# Antibody variants against the ATP-cone domain of NrdR

The surface this antibody Fv covers is a largely helical patch of small hydrophobic side chains and a tyrosine, bordered by polar and charged residues. It belongs to the ATP-cone domain of the transcriptional repressor NrdR from Dictyoglomus turgidum.

Target sequence: IMVIKKDGRREPFDRNKLLAGLQRAVVKRNIDNEKLEAIIDEIITNIRKQGVSEITSKEIGKMVLEKLKDLDAVAYVRFASVYQEFSSLEE

Starting Fv: VH: QVQLVQSGAEVKKPGASVKVSCKASGYTFTRHLIHWVRQAPGQGLEWVGWIFPFAGPTFYAQKFRGRVTMTRDTSISTAYMELSRLRSDDTAVYYCARQLIQGGKLIEELDPWGRGTLVTVSS VL: QAVLTQPPSVSGAPGQRVTISCTGSSSNIGGGNSVHWYQQLPGTAPKLLIYEDNKRPSGVPDRFSGSKSGTSASLAITGLQAEDEADYYCQSYDDSNDYVVFGGGTQLTVL

The two are predicted to dock like this:
Amino acid sequence: IMVIKKDGRREPFDRNKLLAGLQRAVVKRNIDNEKLEAIIDEIITNIRKQGVSEITSKEIGKMVLEKLKDLDAVAYVRFASVYQEFSSLEE
Amino acid sequence: QVQLVQSGAEVKKPGASVKVSCKASGYTFTRHLIHWVRQAPGQGLEWVGWIFPFAGPTFYAQKFRGRVTMTRDTSISTAYMELSRLRSDDTAVYYCARQLIQGGKLIEELDPWGRGTLVTVSS
Amino acid sequence: QAVLTQPPSVSGAPGQRVTISCTGSSSNIGGGNSVHWYQQLPGTAPKLLIYEDNKRPSGVPDRFSGSKSGTSASLAITGLQAEDEADYYCQSYDDSNDYVVFGGGTQLTVL
Repeated sequence: IMVIKKDGRREPFDRNKLLAGLQRAVVKRNIDNEKLEAIIDEIITNIRKQGVSEITSKEIGKMVLEKLKDLDAVAYVRFASVYQEFSSLEE
Repeated sequence: QVQLVQSGAEVKKPGASVKVSCKASGYTFTRHLIHWVRQAPGQGLEWVGWIFPFAGPTFYAQKFRGRVTMTRDTSISTAYMELSRLRSDDTAVYYCARQLIQGGKLIEELDPWGRGTLVTVSS
Repeated sequence: QAVLTQPPSVSGAPGQRVTISCTGSSSNIGGGNSVHWYQQLPGTAPKLLIYEDNKRPSGVPDRFSGSKSGTSASLAITGLQAEDEADYYCQSYDDSNDYVVFGGGTQLTVL
């Protein structure tokens, strides 16, 4: 699966890059790394169900924020602030 | 140039609700947190919670959960705090204050603050 | 709700040095969370005075300084002036249930 970045560049989906972003968002939040791994697995599964070969970093960011909204509001905000590198959050 | 302008003083009876507004200017309203902090007469500062105006997630202090609702209207850059089932000990000045988000980090301090909105609850 | 402990009042004469303590716990200051200080002049909103333990925003004179050690923080004011008469609050983040925690406030009187 290829990720389309904000500037139009394409790169392969990198699980470890997404995990690092989630880990930064949950610093001091008492959320196990195993929970973060499960969130990533769910996102990958949902992308595969779409049957697409490409996905935007904006769409991945939205999927992550949906998972974090129910998990931890502070982690949500931290991730959203990094997610701004992909697109305007005001969309 | 950055300002938070709050609505005027309110007088309410016990059991009523109050909704205080906080209009932001001089920065991008949806990109930063708005906190609400109250101060009863002669007392210290008490944190009520925050809202992230982008998508509206909120985080309330435990004491206020079930009675406080924070909302926003992004078209007019305004945050709201509504407190229900008012009691006399809810009499306080209610402040809004901004927490910046910069470079992917939450900037920890609160700056600036609004001038406050006095809410008086009396029978 | 968690509270940081401050002395209720301190006083000093013009030109003197005063300190205001702020004591927390392992879930806030002792957990490595930063301490911020606010000055509240009578009848006004709080104003940021010190952030991230010891940093001054533009426009705050260098006679205001902060420090942090262990579970406690301290605000020092040197060369005390009449206009310093105000309430002072420390603030930190708490890793437990409530995100923001304030000190109870300290009333500074200039004699």

All structures and all calls on binding here are computed, not measured. HC and LC mark the binder's heavy and light chains, and numbering runs sequentially along each chain.

## Mutant 1: HC position 58

The first mutant changes T to V at HC position 58 and is predicted to bind neither more nor less strongly than the start. Both side chains only graze target A73 from CDR-H2, so the hydroxyl seems to matter little. The start remains the running best.

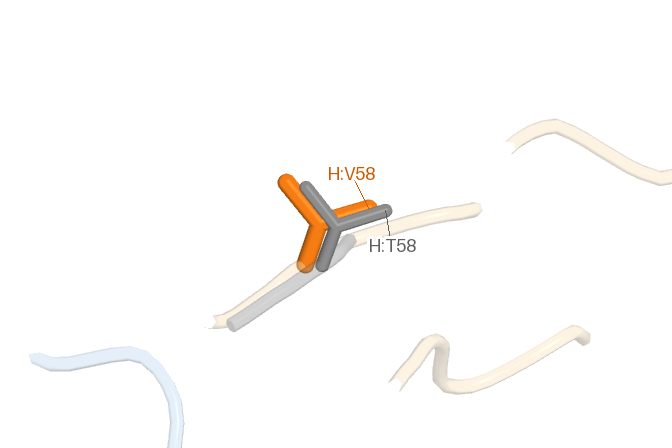
T to V at HC position 58, with the old side chain gray, the new one orange and target residues, in close-ups that have them, blue. Each close-up shows one of several predicted models, with close polar atoms joined by dashes; some don't hold up in repeat predictions, and the text doesn't count them.

## Mutant 2: HC position 30

T to V at HC position 30 makes no real difference to predicted binding. The CDR-H1 threonine rests against target E90 and hydrogen bonds to it, while valine keeps no lasting contact. That bond appears dispensable, perhaps because water can replace it.

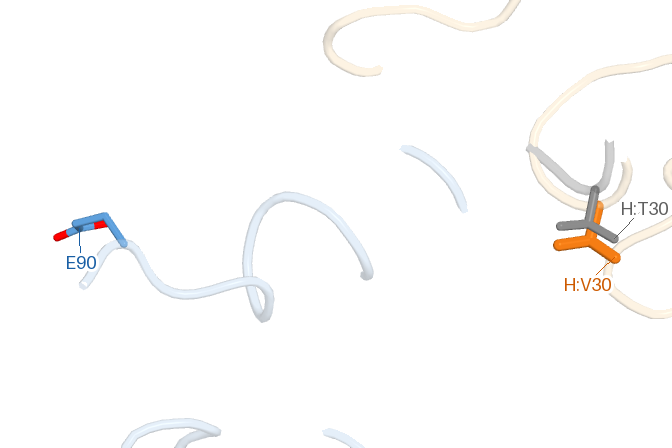
T to V at HC position 30, beside target E90.

## Mutant 3: HC position 59

Here is the call for F to G at HC position 59: predicted binding is down. The CDR-H2 ring lies against target V74, which glycine cannot reach. Losing that hydrophobic cover is the likely cost, and glycine may also loosen the backbone.

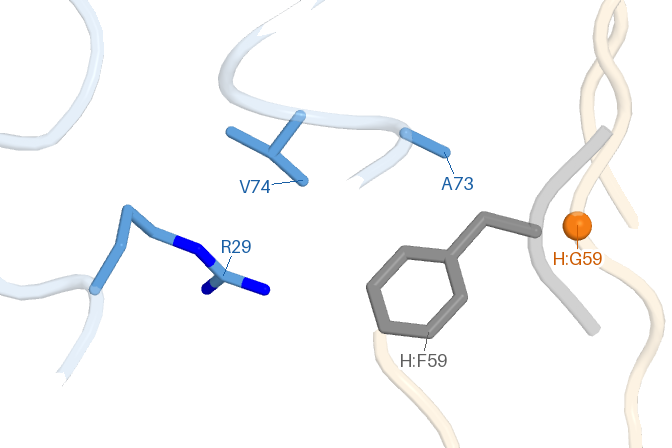
F to G at HC position 59, with target R29, A73 and V74.

## Mutant 4: HC position 52 and LC position 32

Judged against the running best, F to H at HC position 52 plus G to R at LC position 32 greatly diminishes predicted binding. HC F52 sits on target Y76, V77 and A80, whereas LC G32 has no regular partner. The mutant cannot be placed reliably, so its contacts are unknown. A polar histidine plausibly suits that greasy patch poorly, but the arginine could also contribute.

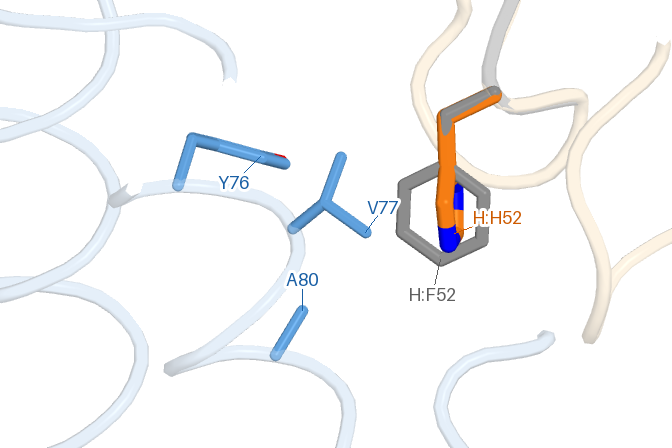
F to H at HC position 52, overlaid on the earlier pose, with target Y76, V77 and A80.

## Mutant 5: LC position 33

With N to S at LC position 33, modelled binding holds steady. The CDR-L1 asparagine only brushes target K28, so the shorter serine gives up little by losing touch.

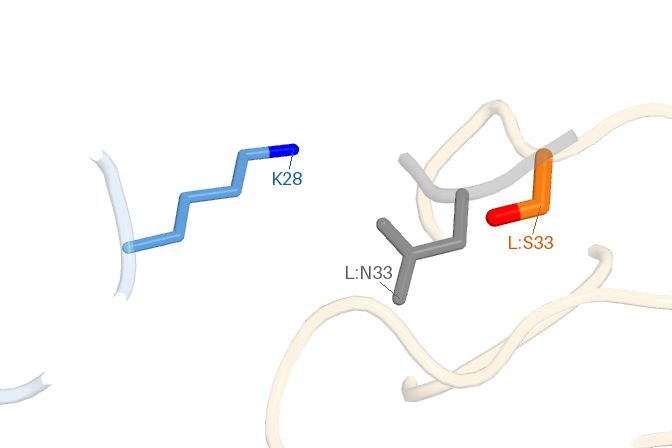
N to S at LC position 33, near target K28.

## Mutant 6: HC position 101

Introduced into CDR-H3, I to Y at HC position 101 compromises predicted affinity. Isoleucine leans on target S81. Tyrosine touches target V77, S81 and Q84 and hydrogen bonds to the V77 backbone. Those extra contacts do not explain a loss, though fitting in the bulky ring may strain the loop.

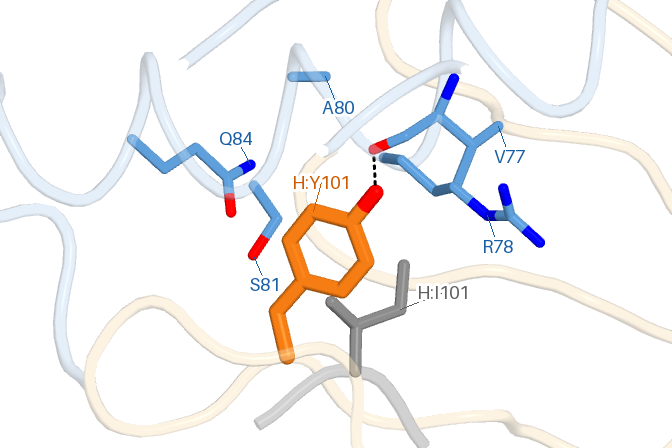
I to Y at HC position 101, with target V77, S81 and Q84.

## Mutant 7: HC position 106 and LC position 33

This mutant combines L to Y at HC position 106 with N to H at LC position 33, and is expected to be neither stronger nor weaker. Leucine touches target V77, while tyrosine adds target V74 and R78 and a hydrogen bond to the V74 backbone. The HC G103 backbone also bonds to target S81, and the histidine loses a faint contact with target K28. The added contacts bring no net benefit, so neither substitution is kept.

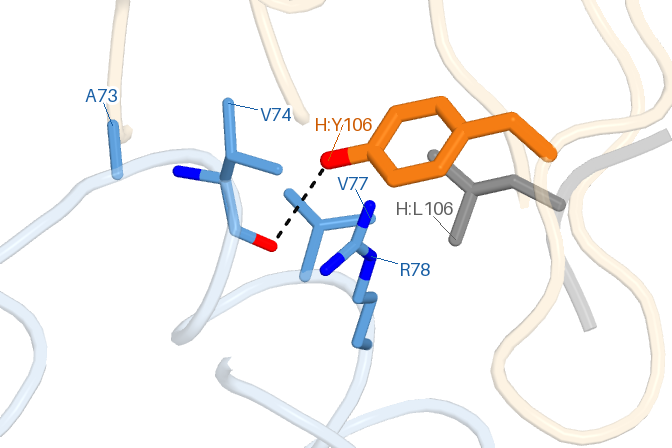
L to Y at HC position 106, with target V74, V77 and R78.

## Mutant 8: HC position 57

For P to I at HC position 57, the predicted consequence is a gain in binding. Proline meets only target Y76, but isoleucine also reaches target K69 and A73. Its branched hydrocarbon probably fills the space between CDR-H2 and these helical residues more fully. This becomes the running best.

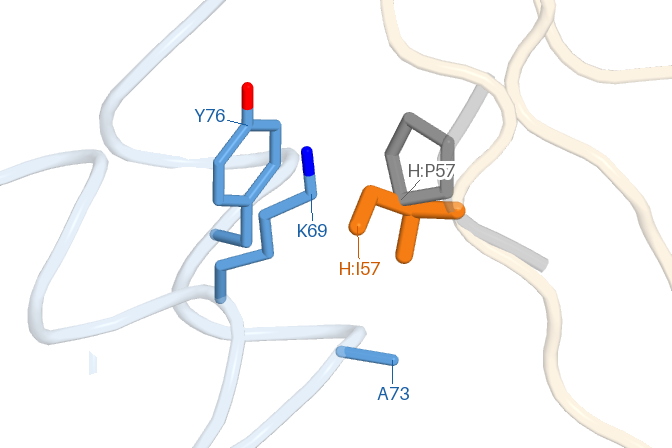
P to I at HC position 57, with target K69, A73 and Y76.

## Mutant 9: HC positions 55 and 101

The call for A to G at HC position 55 with I to Y at HC position 101: computed binding is down. Glycine gives up most of alanine's contact with target Y76. Tyrosine retains isoleucine's contacts with target V77 and S81 and bonds to the backbone of target V77 and R78, while LC D95 meets target K28. The tyrosine already fared poorly alone, so glycine's share is unclear.

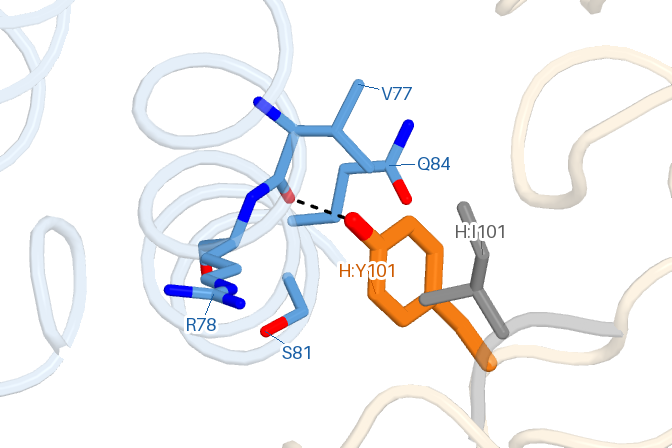
I to Y at HC position 101, with target V77, R78 and S81.

## Mutant 10: HC positions 52 and 57

Against the running best, F to R at HC position 52 plus I to Q at HC position 57 sharply reduces predicted binding. The original pair covers target K69, A73, Y76, V77 and A80, and no trustworthy arrangement emerges for the mutant. Polar replacements probably disrupt this hydrophobic contact, though their effects cannot be separated.

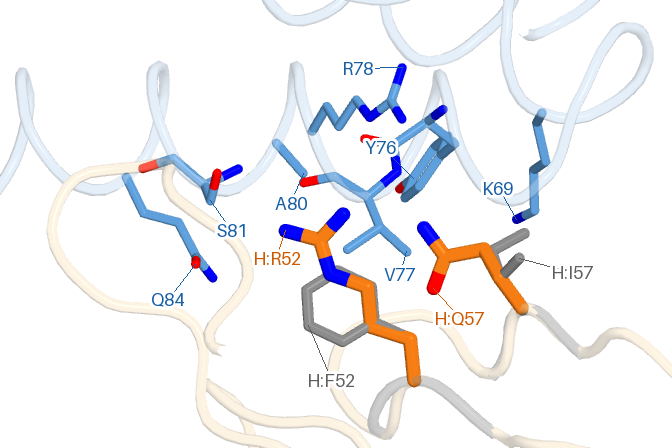
F to R at HC position 52 and I to Q at HC position 57, overlaid on the earlier pose, with target K69, Y76, V77 and A80.

## Mutant 11: HC position 54

With F to Q at HC position 54, predicted binding stays level. In the running best this CDR-H2 ring lies against target Q84, and glutamine does the same, suggesting that an aromatic is unnecessary.

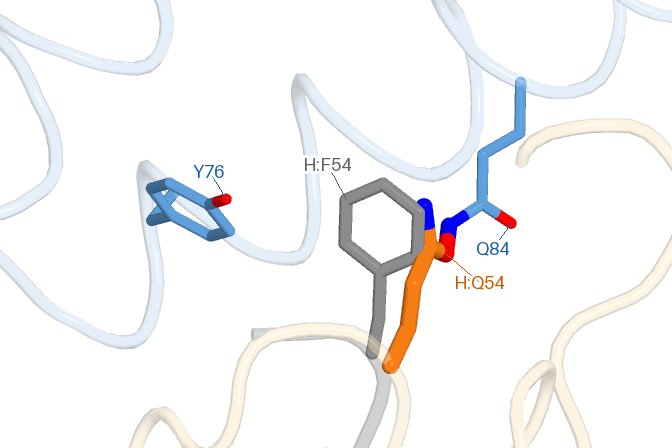
F to Q at HC position 54, with target Y76 and Q84.

## Mutant 12: LC position 31

Placed in CDR-L1, G to F at LC position 31 lowers expected affinity. Glycine skims target K28, the new ring finds no stable partner, and LC Y99 loses contact with target V74. The bulk may disturb neighbouring loops, but the contacts leave the cause uncertain.

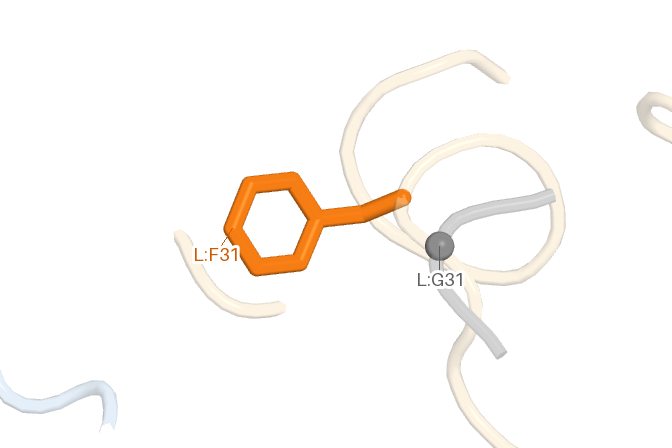
G to F at LC position 31.

## Mutant 13: LC position 99

Built from the running best, the mutant with Y to S at LC position 99 is the stronger predicted binder. Serine abandons tyrosine's contact with target V74, but its CDR-L3 neighbour LC D98 gains a salt bridge to target R29. The smaller side chain may let those charges approach. This is the new running best.

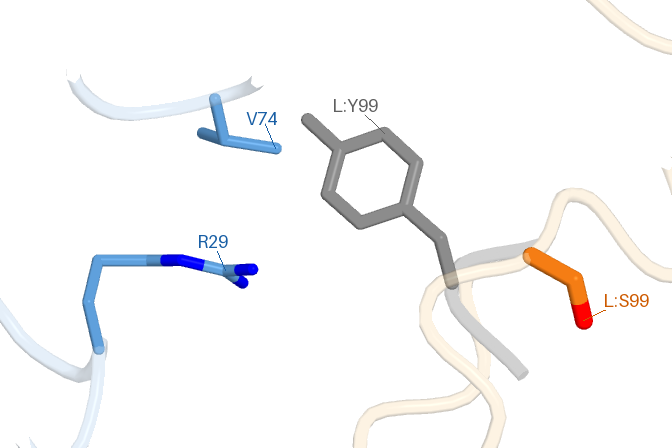
Y to S at LC position 99, with target R29 and V74.

## Mutant 14: HC position 53

P to H at HC position 53 brings a loss in modelled binding. Neither residue consistently touches the target, yet HC L33 loses its hold on target V77. Proline probably works indirectly, by shaping CDR-H2 and its surroundings.

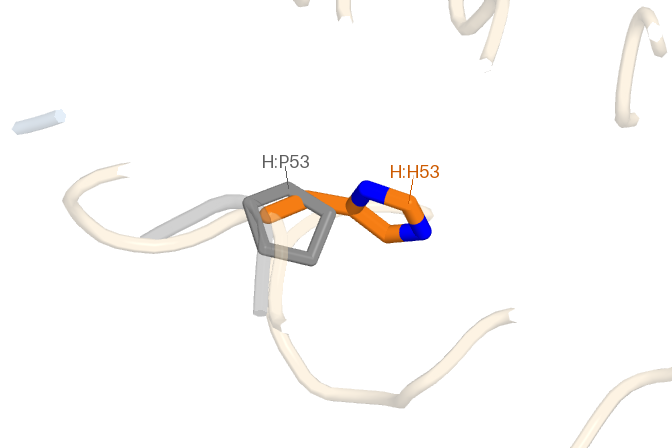
P to H at HC position 53.

## Mutant 15: HC positions 101 and 102

Here is the call for I to V at HC position 101 with Q to N at HC position 102: predicted binding is up. Valine keeps target V77 but releases target S81, which asparagine also stops brushing. Meanwhile HC L106 regains contact with target V77, so the smaller side chains may help CDR-H3 settle. Both substitutions are carried forward, and this mutant alone cannot divide the credit.

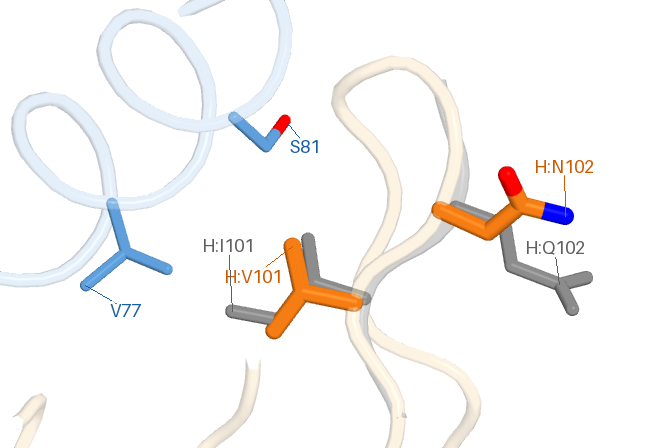
I to V at HC position 101 and Q to N at HC position 102, with target V77 and S81.

## Mutant 16: HC position 102

Judged against the running best, N to Q at HC position 102 leaves computed binding essentially unchanged. The restored glutamine grazes target S81 and E85, where asparagine has no lasting contact. This reversal points to HC V101 as the source of the preceding gain. Asparagine stays.

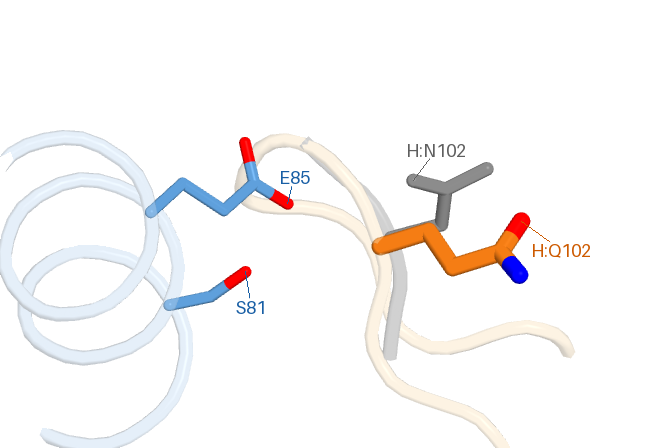
N to Q at HC position 102, with target S81 and E85.

## Mutant 17: HC position 54 and LC position 95

With F to S at HC position 54 and D to M at LC position 95, predicted binding holds steady. Serine trades the ring's packing against target Y83 and Q84 for a light touch on Q84, and methionine loses aspartate's salt bridge to target K28. Neither interaction seems essential, and the running best stands.

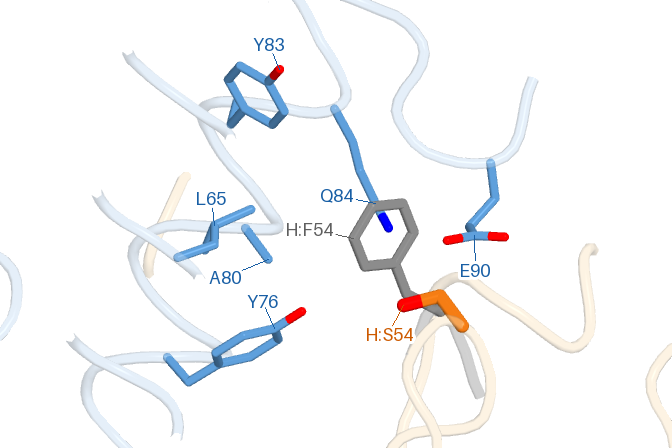
F to S at HC position 54, with target Y76, Y83 and Q84.

## Mutant 18: HC position 54

Introduced into the binder, F to Y at HC position 54 conserves predicted affinity. Tyrosine leaves target Y83 and Q84 and only skirts target Y76 and E91, while LC N33 gains a hydrogen bond to target K28. The position again looks tolerant, and phenylalanine is retained.

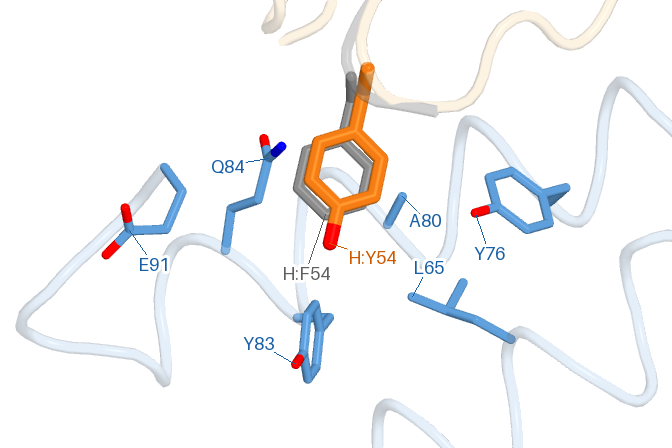
F to Y at HC position 54, with target Y76, Y83, Q84 and E91.

## What the predictions favor

The overall best is mutant 15, predicted to bind far better than the start, with a confidently modelled interface. It carries P to I at HC position 57, I to V at HC position 101, Q to N at HC position 102 and Y to S at LC position 99.

Its sequence: VH: QVQLVQSGAEVKKPGASVKVSCKASGYTFTRHLIHWVRQAPGQGLEWVGWIFPFAGITFYAQKFRGRVTMTRDTSISTAYMELSRLRSDDTAVYYCARQLVNGGKLIEELDPWGRGTLVTVSS VL: QAVLTQPPSVSGAPGQRVTISCTGSSSNIGGGNSVHWYQQLPGTAPKLLIYEDNKRPSGVPDRFSGSKSGTSASLAITGLQAEDEADYYCQSYDDSNDSVVFGGGTQLTVL

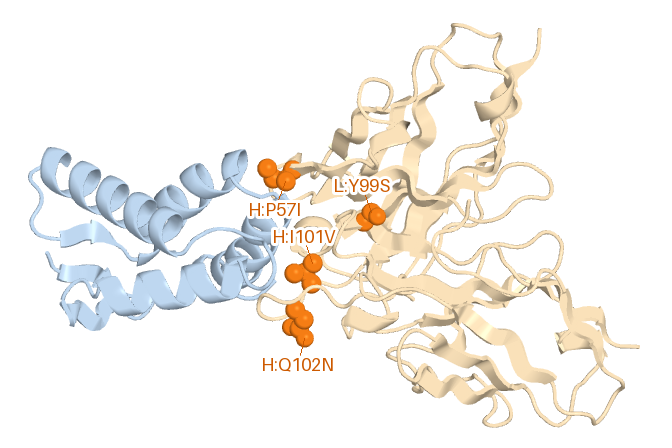
The final complex, with the target pale blue, the binder pale orange and side chains that differ from the start as orange spheres.

The predictions favor hydrophobic cover over target A73, Y76, V77 and A80. Aromatic HC W50 and F52 and branched HC I57 supply much of it, while aliphatic HC L33, V101 and L106 gather around target V77. At the rim, the HC G104 backbone bonds to target S81, and a small residue at LC position 99 appears to let LC D98 pair with target R29. HC positions 30, 54, 58 and 102 and LC position 33 tolerate the substitutions tried.

The predictions argue against tyrosine at HC position 101, a bulky ring at LC position 31, stripping HC F59 to glycine and swapping HC P53 for histidine. Polar residues at HC positions 52 and 57 also look risky, although that evidence comes only from paired substitutions. Overall, a close hydrophobic fit seems to count for more on this target than extra hydrogen bonds.